User: The target is a helix-turn-helix transcriptional regulator from Bacteroidota, possibly just one domain of it.

Target sequence: MSAQLGNLEETILLLILILKDDDAYGVSIADAYLEKMNKTISIPAVHTVLKRLEDKGLVKSVLGDASPVRGGKRKRIYTVSKLGLSALNESKESRMMLWNMVPATSILK

Starting nanobody, numbered sequentially: QVQLVESGGGLVQAEGSLRLSCLVSGDASDALEMGWYRQAPGKQREFVARIVVDILISYADSVRGRFTISKDNSKKTLYLQMGSLQPEDTAVYYCRLIADEVYWGQGTQVTVSS

The two are predicted to dock like this:
Amino acid sequence: MSAQLGNLEETILLLILILKDDDAYGVSIADAYLEKMNKTISIPAVHTVLKRLEDKGLVKSVLGDASPVRGGKRKRIYTVSKLGLSALNESKESRMMLWNMVPATSILK
Amino acid sequence: QVQLVESGGGLVQAEGSLRLSCLVSGDASDALEMGWYRQAPGKQREFVARIVVDILISYADSVRGRFTISKDNSKKTLYLQMGSLQPEDTAVYYCRLIADEVYWGQGTQVTVSS
């Protein structure tokens, strides 16, 4: 395994990939988290996770275009790196392998 | 510096097809994402399709099944094959590349007549 993902790290990586109608940045990720997970996350907490992901090389960031909605200020947008995709795939495959070992009667309970 | 030049736009009848091209000049070896966006008159620019790290392809729901994004690294060209075109697809289409910065092309007009 090239990188270990925490639960929130994995979720934020997935949300970046899910955001197809908008660029991924602190506000849009927090909004997507609420929409998809039915839970709130603070924008500072999103940024803490994004910094950790970027330090691990799992995402990259760049300043985007000025936005009329944000008063013309540029926002830092995030995209998933090749290493980030690899980490997600490894996590998915490991989890699926373990789920496939769970007896069917345990899942129904 | 990276420059993007779109071509292939034009006037086409409904149900017709077009292929857009985006020629990348300059050093884009560190590109993370390339994609197509469009802007109809009086509307905000909207996502159409993208390729993330040459692996993951995504489409807007409105174009899924009708448009195909692809790229030819030897020609440094990103493509958008557009089929089953409808008047609602009328827009200026822009190429975007994310690397050390966000780069945009100047756009190519696509007009679909009813």
């Amino acid at each position: 395994m090239s990188a270990q993902l925490g639960n929130l790290e994995e979720t934020i990586l997935l949300l970046i990939l899910i955001l197809k109608d908008d660029d991924a940045y602190g506000v849009s990720i927090a909004d997507a988290y609420l929409e998809k997970m039915n839970k709130t996350i603070s924008i500072p907490a999103v940024h803490t996770v994004l910094k950790r992901l970027e330090d691990k090389g799992l995402v990259k960031s760049v300043l985007g275009d000025a936005s009329p909605v944000r008063g013309g200020k540029r926002k830092r947008i995030y995209t998933v790196s090749k290493l980030g995709l690899s980490a997600l795939n490894e996590s998915k495959e490991s989890r699926m392998m373990l789920w496939n070992m769970v007896p069917a009667t345990s899942i129904l309970k | 510096q990276v420059q993007l030049v779109e071509s292939g736009g034009g006037l086409v009848q409904a149900e017709g097809s077009l292929r857009l091209s985006c020629l990348v000049s300059g050093d884009a070896s560190d590109a993370l994402e390339m994609g197509w966006y469009r802007q109809a008159p009086g509307k905000q620019r909207e996502f159409v399709a993208r390729i993330v790290v040459d692996i993951l392809i995504s489409y807007a729901d409105s174009v899924r099944g009708r448009f195909t994004i692809s790229k030819d690294n030897s020609k440094k060209t990103l493509y958008l094959q557009m089929g089953s075109l409808q008047p609602e697809d009328t827009a200026v289409y822009y190429c975007r590349l994310i690397a050390d910065e966000v780069y945009w092309g100047q756009g190519t007009q696509v007009t679909v007549s009813s």

Every structure and binding effect here is computed by a prediction model rather than measured.

Does R50L, in CDR2, favour or disfavour binding?

Model: It is predicted to disfavour binding strongly. The binder's Arg50 hydrogen-bonds to the backbone of target Leu17 and Leu19, which a leucine side chain cannot do. The model cannot place this variant with confidence, and arginine stays.

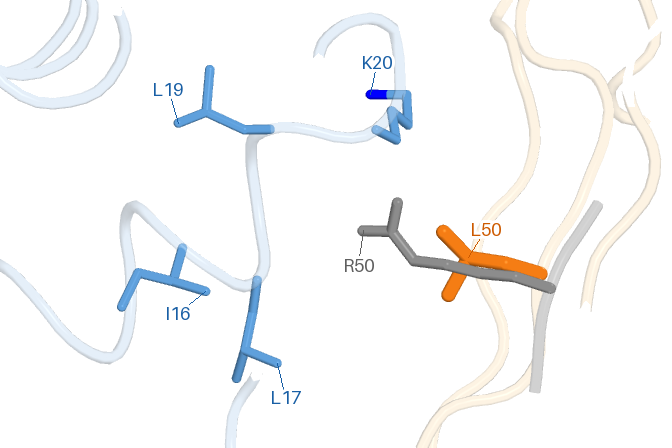
R50L near target Ile16, Leu17, Leu19 and Lys20, with the old side chain gray, the new one orange and target residues blue. Here and below, any dashes link polar atoms that lie close in one sampled model; the text follows the consensus of the predictions, so the two can differ.

User: Would the E101R variant, in CDR3, bind weaker or stronger than the running best?

Model: Stronger, the model predicts, so it becomes the running best. Both side chains only graze target Val62, so contacts don't explain the gain. Removing a negative charge may help on a surface that includes target Asp23 and Asp65.

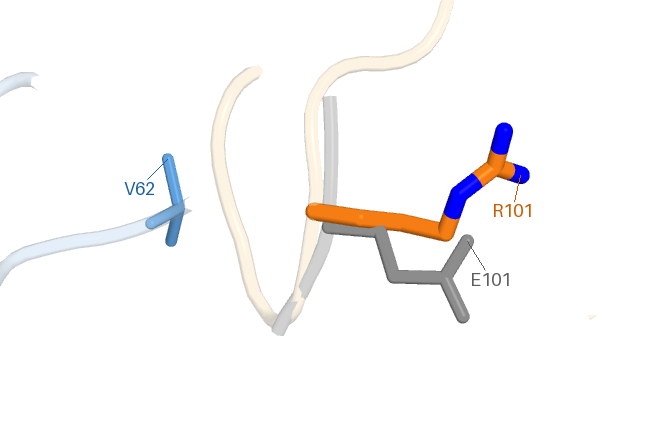
E101R beside target Val62.

User: After I55F, in CDR2, does the binder bind more or less avidly?

Model: Far less avidly, by prediction. Ile55 rests against target Lys82 and Leu85, while phenylalanine keeps only Leu85. Binder Val53 shifts from target Ser81 to Leu85, and hydrogen bonds from binder Glu33 to target Thr79 and binder Arg50 to target Leu17 disappear. The ring probably pushes the interface out of alignment.

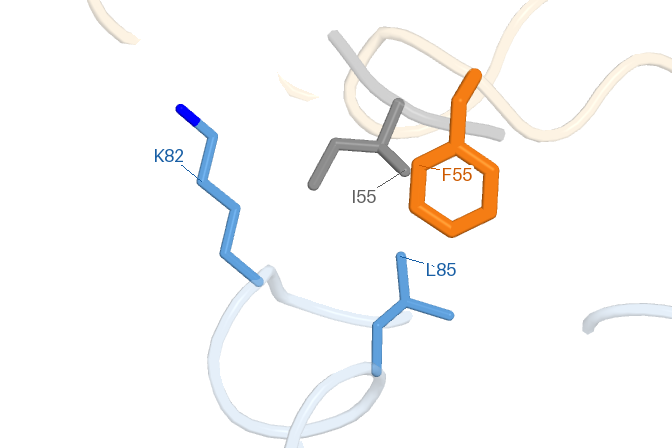
I55F with target Lys82 and Leu85.

User: What does V53Y, in the same loop, do to the interaction?

Model: It loosens the modelled interaction greatly. Valine lies against target Ser81 and Lys82, and tyrosine reaches Leu85 as well. The added contact brings no benefit, perhaps because the ring crowds this helix.

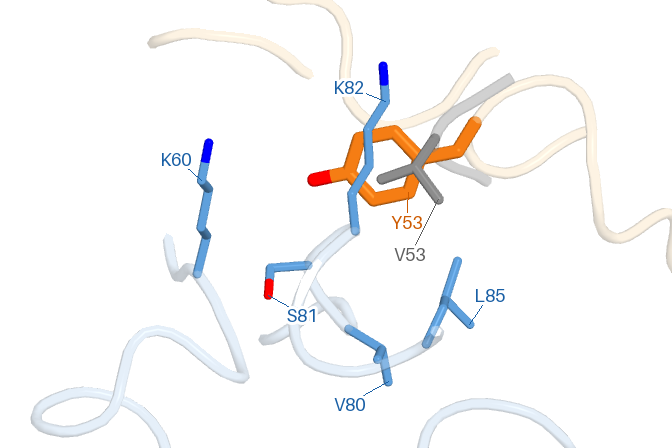
V53Y among target Lys60, Val80, Ser81, Lys82 and Leu85.

User: Is R101M expected to enhance or reduce affinity?

Model: It is expected to do neither, so Arg101 stays. Methionine skims target Val62 just as arginine does. Since a neutral residue serves equally well, the earlier gain probably comes from losing glutamate rather than adding positive charge.

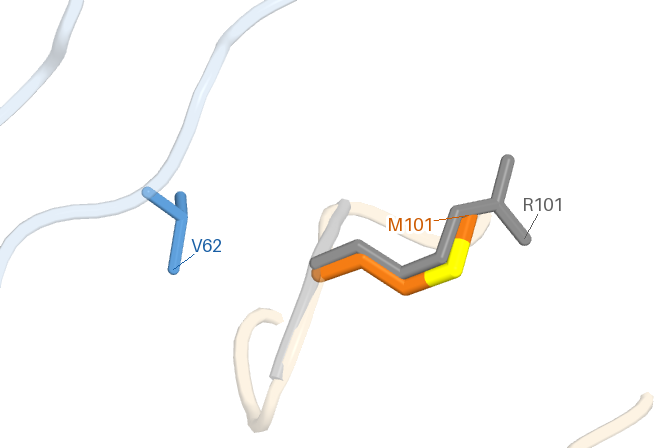
R101M beside target Val62.

User: Does L56E, in CDR2, favour or disfavour binding?

Model: The prediction is strongly unfavourable. Leu56 nestles against target Leu17 and Leu85, and glutamate retains only Leu85. A carboxylate likely pays heavily for shedding water on this hydrophobic patch.

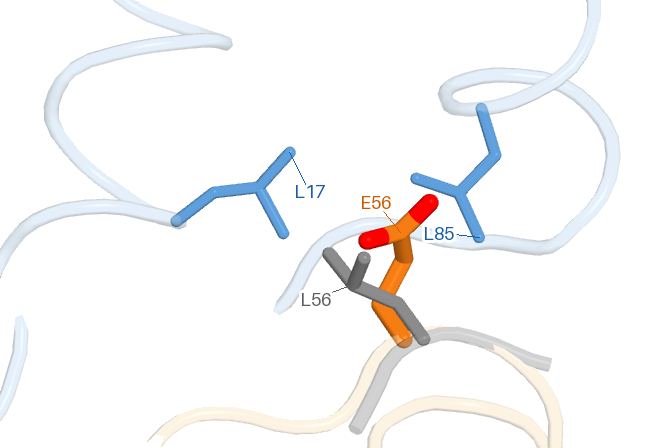
L56E with target Leu17 and Leu85.

User: Would the R50H variant bind weaker or stronger?

Model: Weaker, according to the model. In the running best, Arg50 hydrogen-bonds to the backbone of target Leu17 and leans on Lys20, whereas histidine only brushes Lys20. Binder Phe47 gains a backbone hydrogen bond to target Asp21 and binder Val53 meets target Leu85, but these don't compensate. Both replacements suggest that arginine's long, hydrogen-donating side chain matters here.

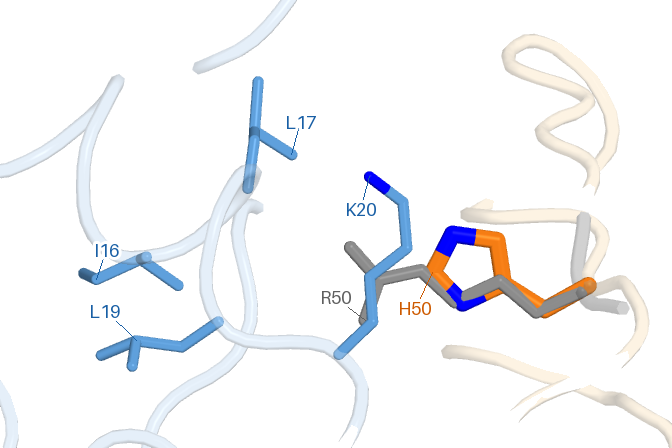
R50H near target Ile16, Leu17, Leu19 and Lys20.

User: After V102N, in CDR3, is binding more or less avid?

Model: Neither, as predicted binding looks unchanged. Valine lightly touches target Val62 through Asp65, plus Ile77, while asparagine hydrogen-bonds to Asp65. That bond may only repay the cost of displacing water, and valine is kept.

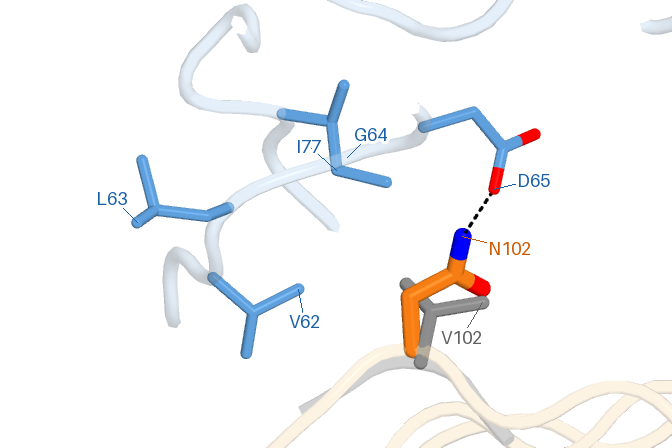
V102N with target Val62, Leu63, Gly64, Asp65 and Ile77.

User: What does D100P, also in CDR3, do to the interaction?

Model: It is predicted to loosen it severely. Either residue sits at the fringe of target Val62, and binder Val102 actually settles more closely onto Val62, so contacts don't account for the loss. Proline's constrained backbone may distort the loop.

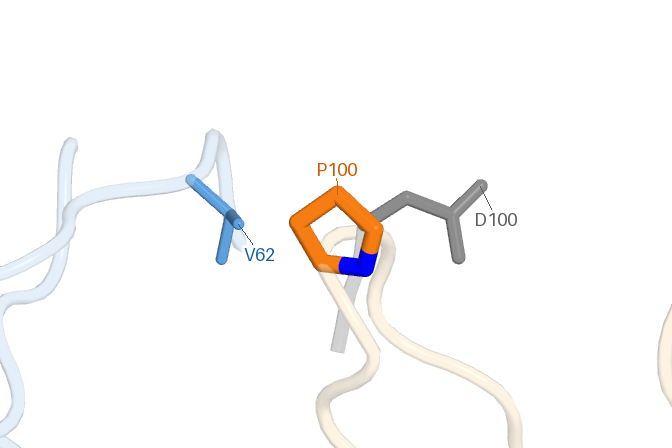
D100P beside target Val62.

User: Is L32V, in CDR1, expected to enhance or reduce affinity?

Model: It is expected to reduce it. Valine touches target Lys60 and Thr79 as leucine does, but binder Arg50 loses its hydrogen bond to target Leu17. The shorter side chain may change how the binder seats.

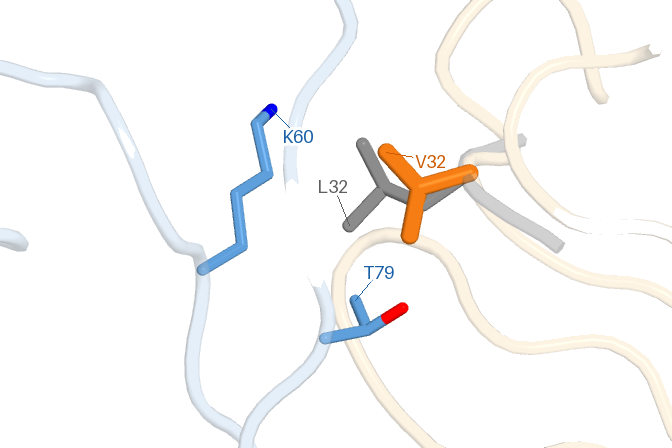
L32V against target Lys60 and Thr79.

User: Does L32F favour or disfavour binding?

Model: It disfavours binding in the prediction. Phenylalanine keeps target Lys60 but gives up Thr79, and the same Arg50 hydrogen bond disappears. A rigid ring seems to fit this strand surface no better than a short branch.

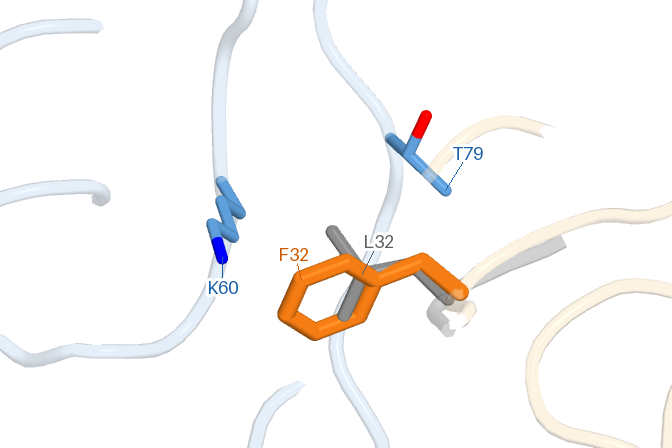
L32F with target Lys60 and Thr79.

User: Would the Y59F variant, in CDR2, bind weaker or stronger?

Model: The model puts it roughly level, so tyrosine stays. Both rings have only marginal contact with target Lys20, suggesting the hydroxyl contributes little. Elsewhere, binder Phe47 gains contact and a backbone hydrogen bond with target Asp21, while binder Ile98 leaves target Val62.

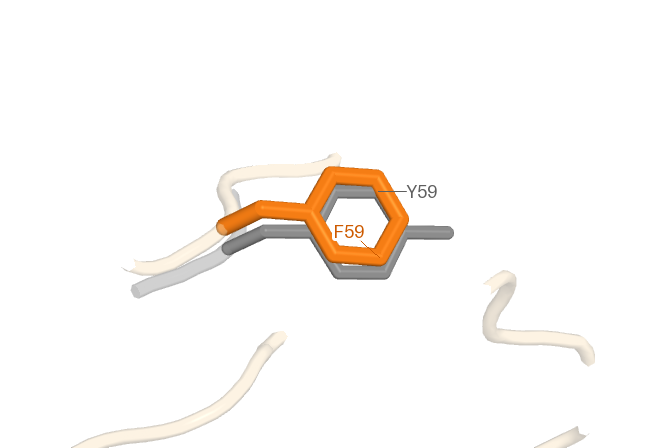
Y59F, with no target residue close enough to be drawn.

User: After S58Q, next door, is binding more or less avid?

Model: More avid, by prediction, making this the running best. Serine has no lasting contact with the target, but glutamine hydrogen-bonds to the backbone of target Leu17 and lies along Lys20. Its extra reach probably reinforces the site Arg50 holds. Binder Phe47 also gains contact and a backbone hydrogen bond with target Asp21, and binder Val53 meets target Leu85.

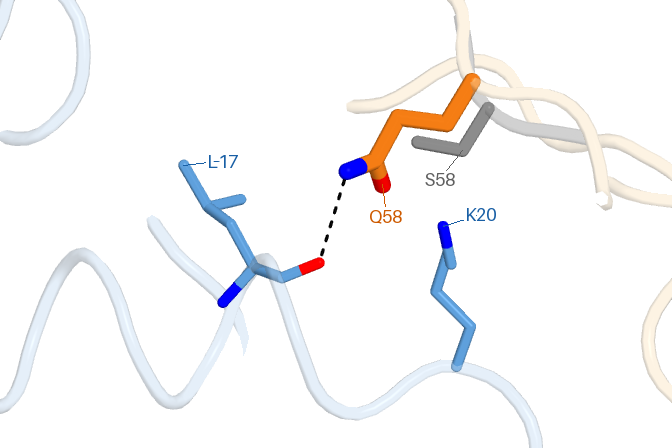
S58Q with target Leu17 and Lys20.

User: What does V52I, in CDR2, do to the interaction?

Model: Nothing notable in the model, so valine remains. It loosely borders target Thr79, Val80 and Leu85, and isoleucine adds only a faint touch on Leu17. Binder Asp61 gains a salt bridge to target Lys20 while binder Phe47 loses its hydrogen bond to target Asp21, changes that may offset each other.

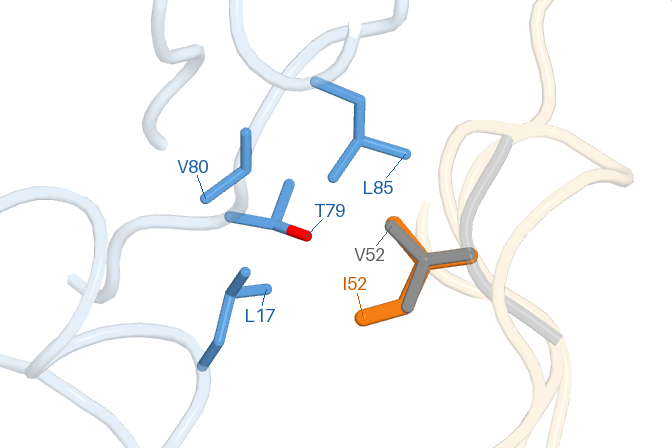
V52I near target Leu17, Thr79, Val80 and Leu85.

User: Is V102H expected to enhance or reduce affinity?

Model: It is expected to reduce it sharply. Histidine presses on target Gly64 and Ile77, which valine only skims, and binder Glu33 loses its hydrogen bond to target Thr79. Since the smaller asparagine is tolerated, the ring's bulk is the likely problem.

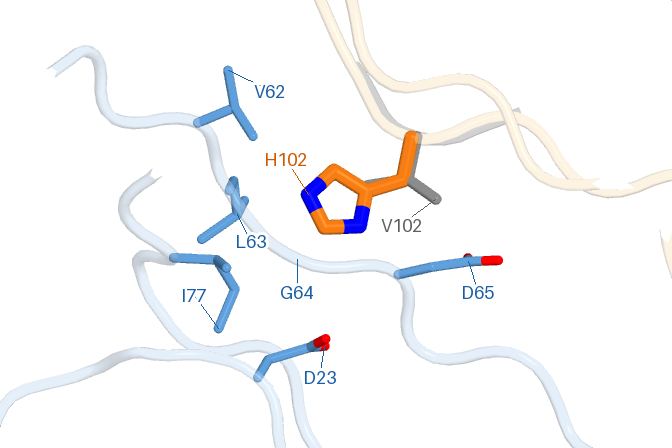
V102H among target Asp23, Val62, Leu63, Gly64, Asp65 and Ile77.

User: Does L56F favour or disfavour binding?

Model: It is predicted to disfavour binding. Phenylalanine contacts target Leu17 and Leu85 just as leucine does, so the contacts leave the drop unexplained. Together with the glutamate result, this suggests the patch needs leucine's shape as well as its hydrophobicity.

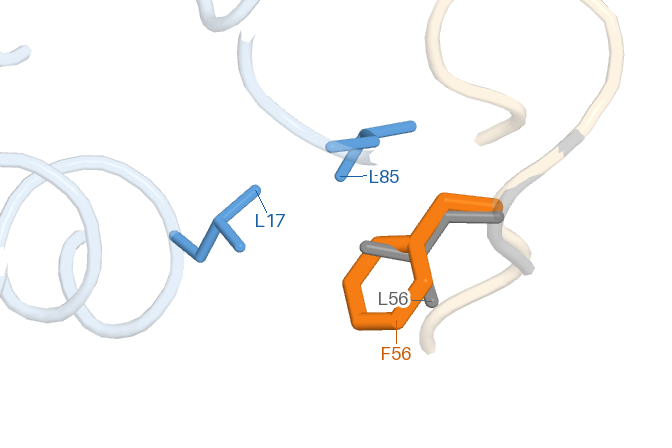
L56F against target Leu17 and Leu85.

User: Would the L32K variant bind weaker or stronger?

Model: About equally, the model predicts, and leucine stays. Lysine keeps target Lys60 but leaves Thr79. Binder Glu33 loses its hydrogen bond to Thr79, while binder Ile98 moves against that residue. Lysine's flexible chain may adapt where valine and phenylalanine cannot.

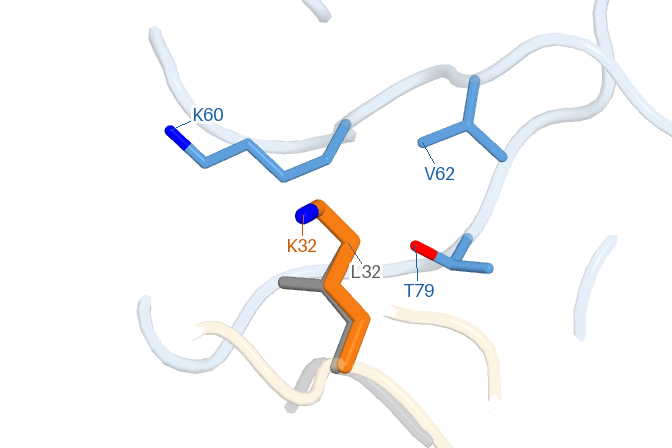
L32K near target Lys60, Val62 and Thr79.

User: After V53A, is binding more or less avid?

Model: More avid in the prediction, so it becomes the running best. Valine contacts target Ser81, Lys82 and Leu85, while alanine touches only Lys82. Given tyrosine's poor showing, the spot is probably cramped, and a smaller side chain may let the loop settle.

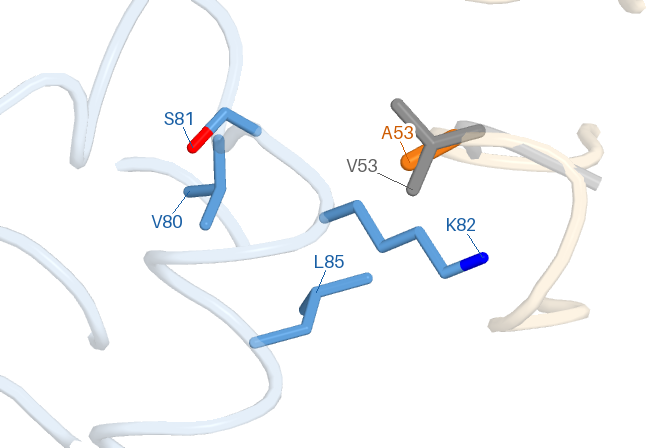
V53A with target Val80, Ser81, Lys82 and Leu85.

User: Which design is best overall?

Model: The one carrying E101R, S58Q and V53A. It is predicted to bind far better than the start, with a confidently modelled interface.

Its sequence: QVQLVESGGGLVQAEGSLRLSCLVSGDASDALEMGWYRQAPGKQREFVARIVADILIQYADSVRGRFTISKDNSKKTLYLQMGSLQPEDTAVYYCRLIADRVYWGQGTQVTVSS

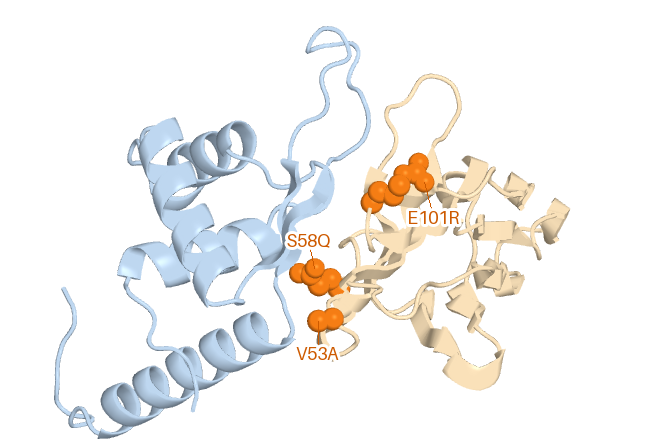
The final complex, with the target pale blue, the binder pale orange and the side chains that differ from the start as orange spheres.

User: What does this target want from a binder?

Model: The predictions favour long hydrogen-bond donors aimed at its backbone: binder Arg50 reaches target Leu17 and Leu19, and binder Gln58 also reaches Leu17. They favour aliphatic Ile55 and Leu56 on the helical surface formed by target Leu17, Lys82 and Leu85, with a small residue at binder position 53.

On the target's strands, binder Leu32 covers Lys60 and Thr79, though lysine also serves, while binder Glu33 hydrogen-bonds to Thr79 and binder Ile98 meets Val62. On the target's loops, binder Phe47 lies against Lys20 and Asp21, binder Arg96 forms a salt bridge with Asp23, and binder Trp104 hydrogen-bonds to Asp65. Of these, only position 32 is tested by an edit.

In the binder, the predictions argue against replacing Arg50, against aromatic rings at 32, 53, 55, 56 and 102, and against valine at 32, glutamate at 56 or 101, and proline at 100. Good fit appears to count for more than added contact.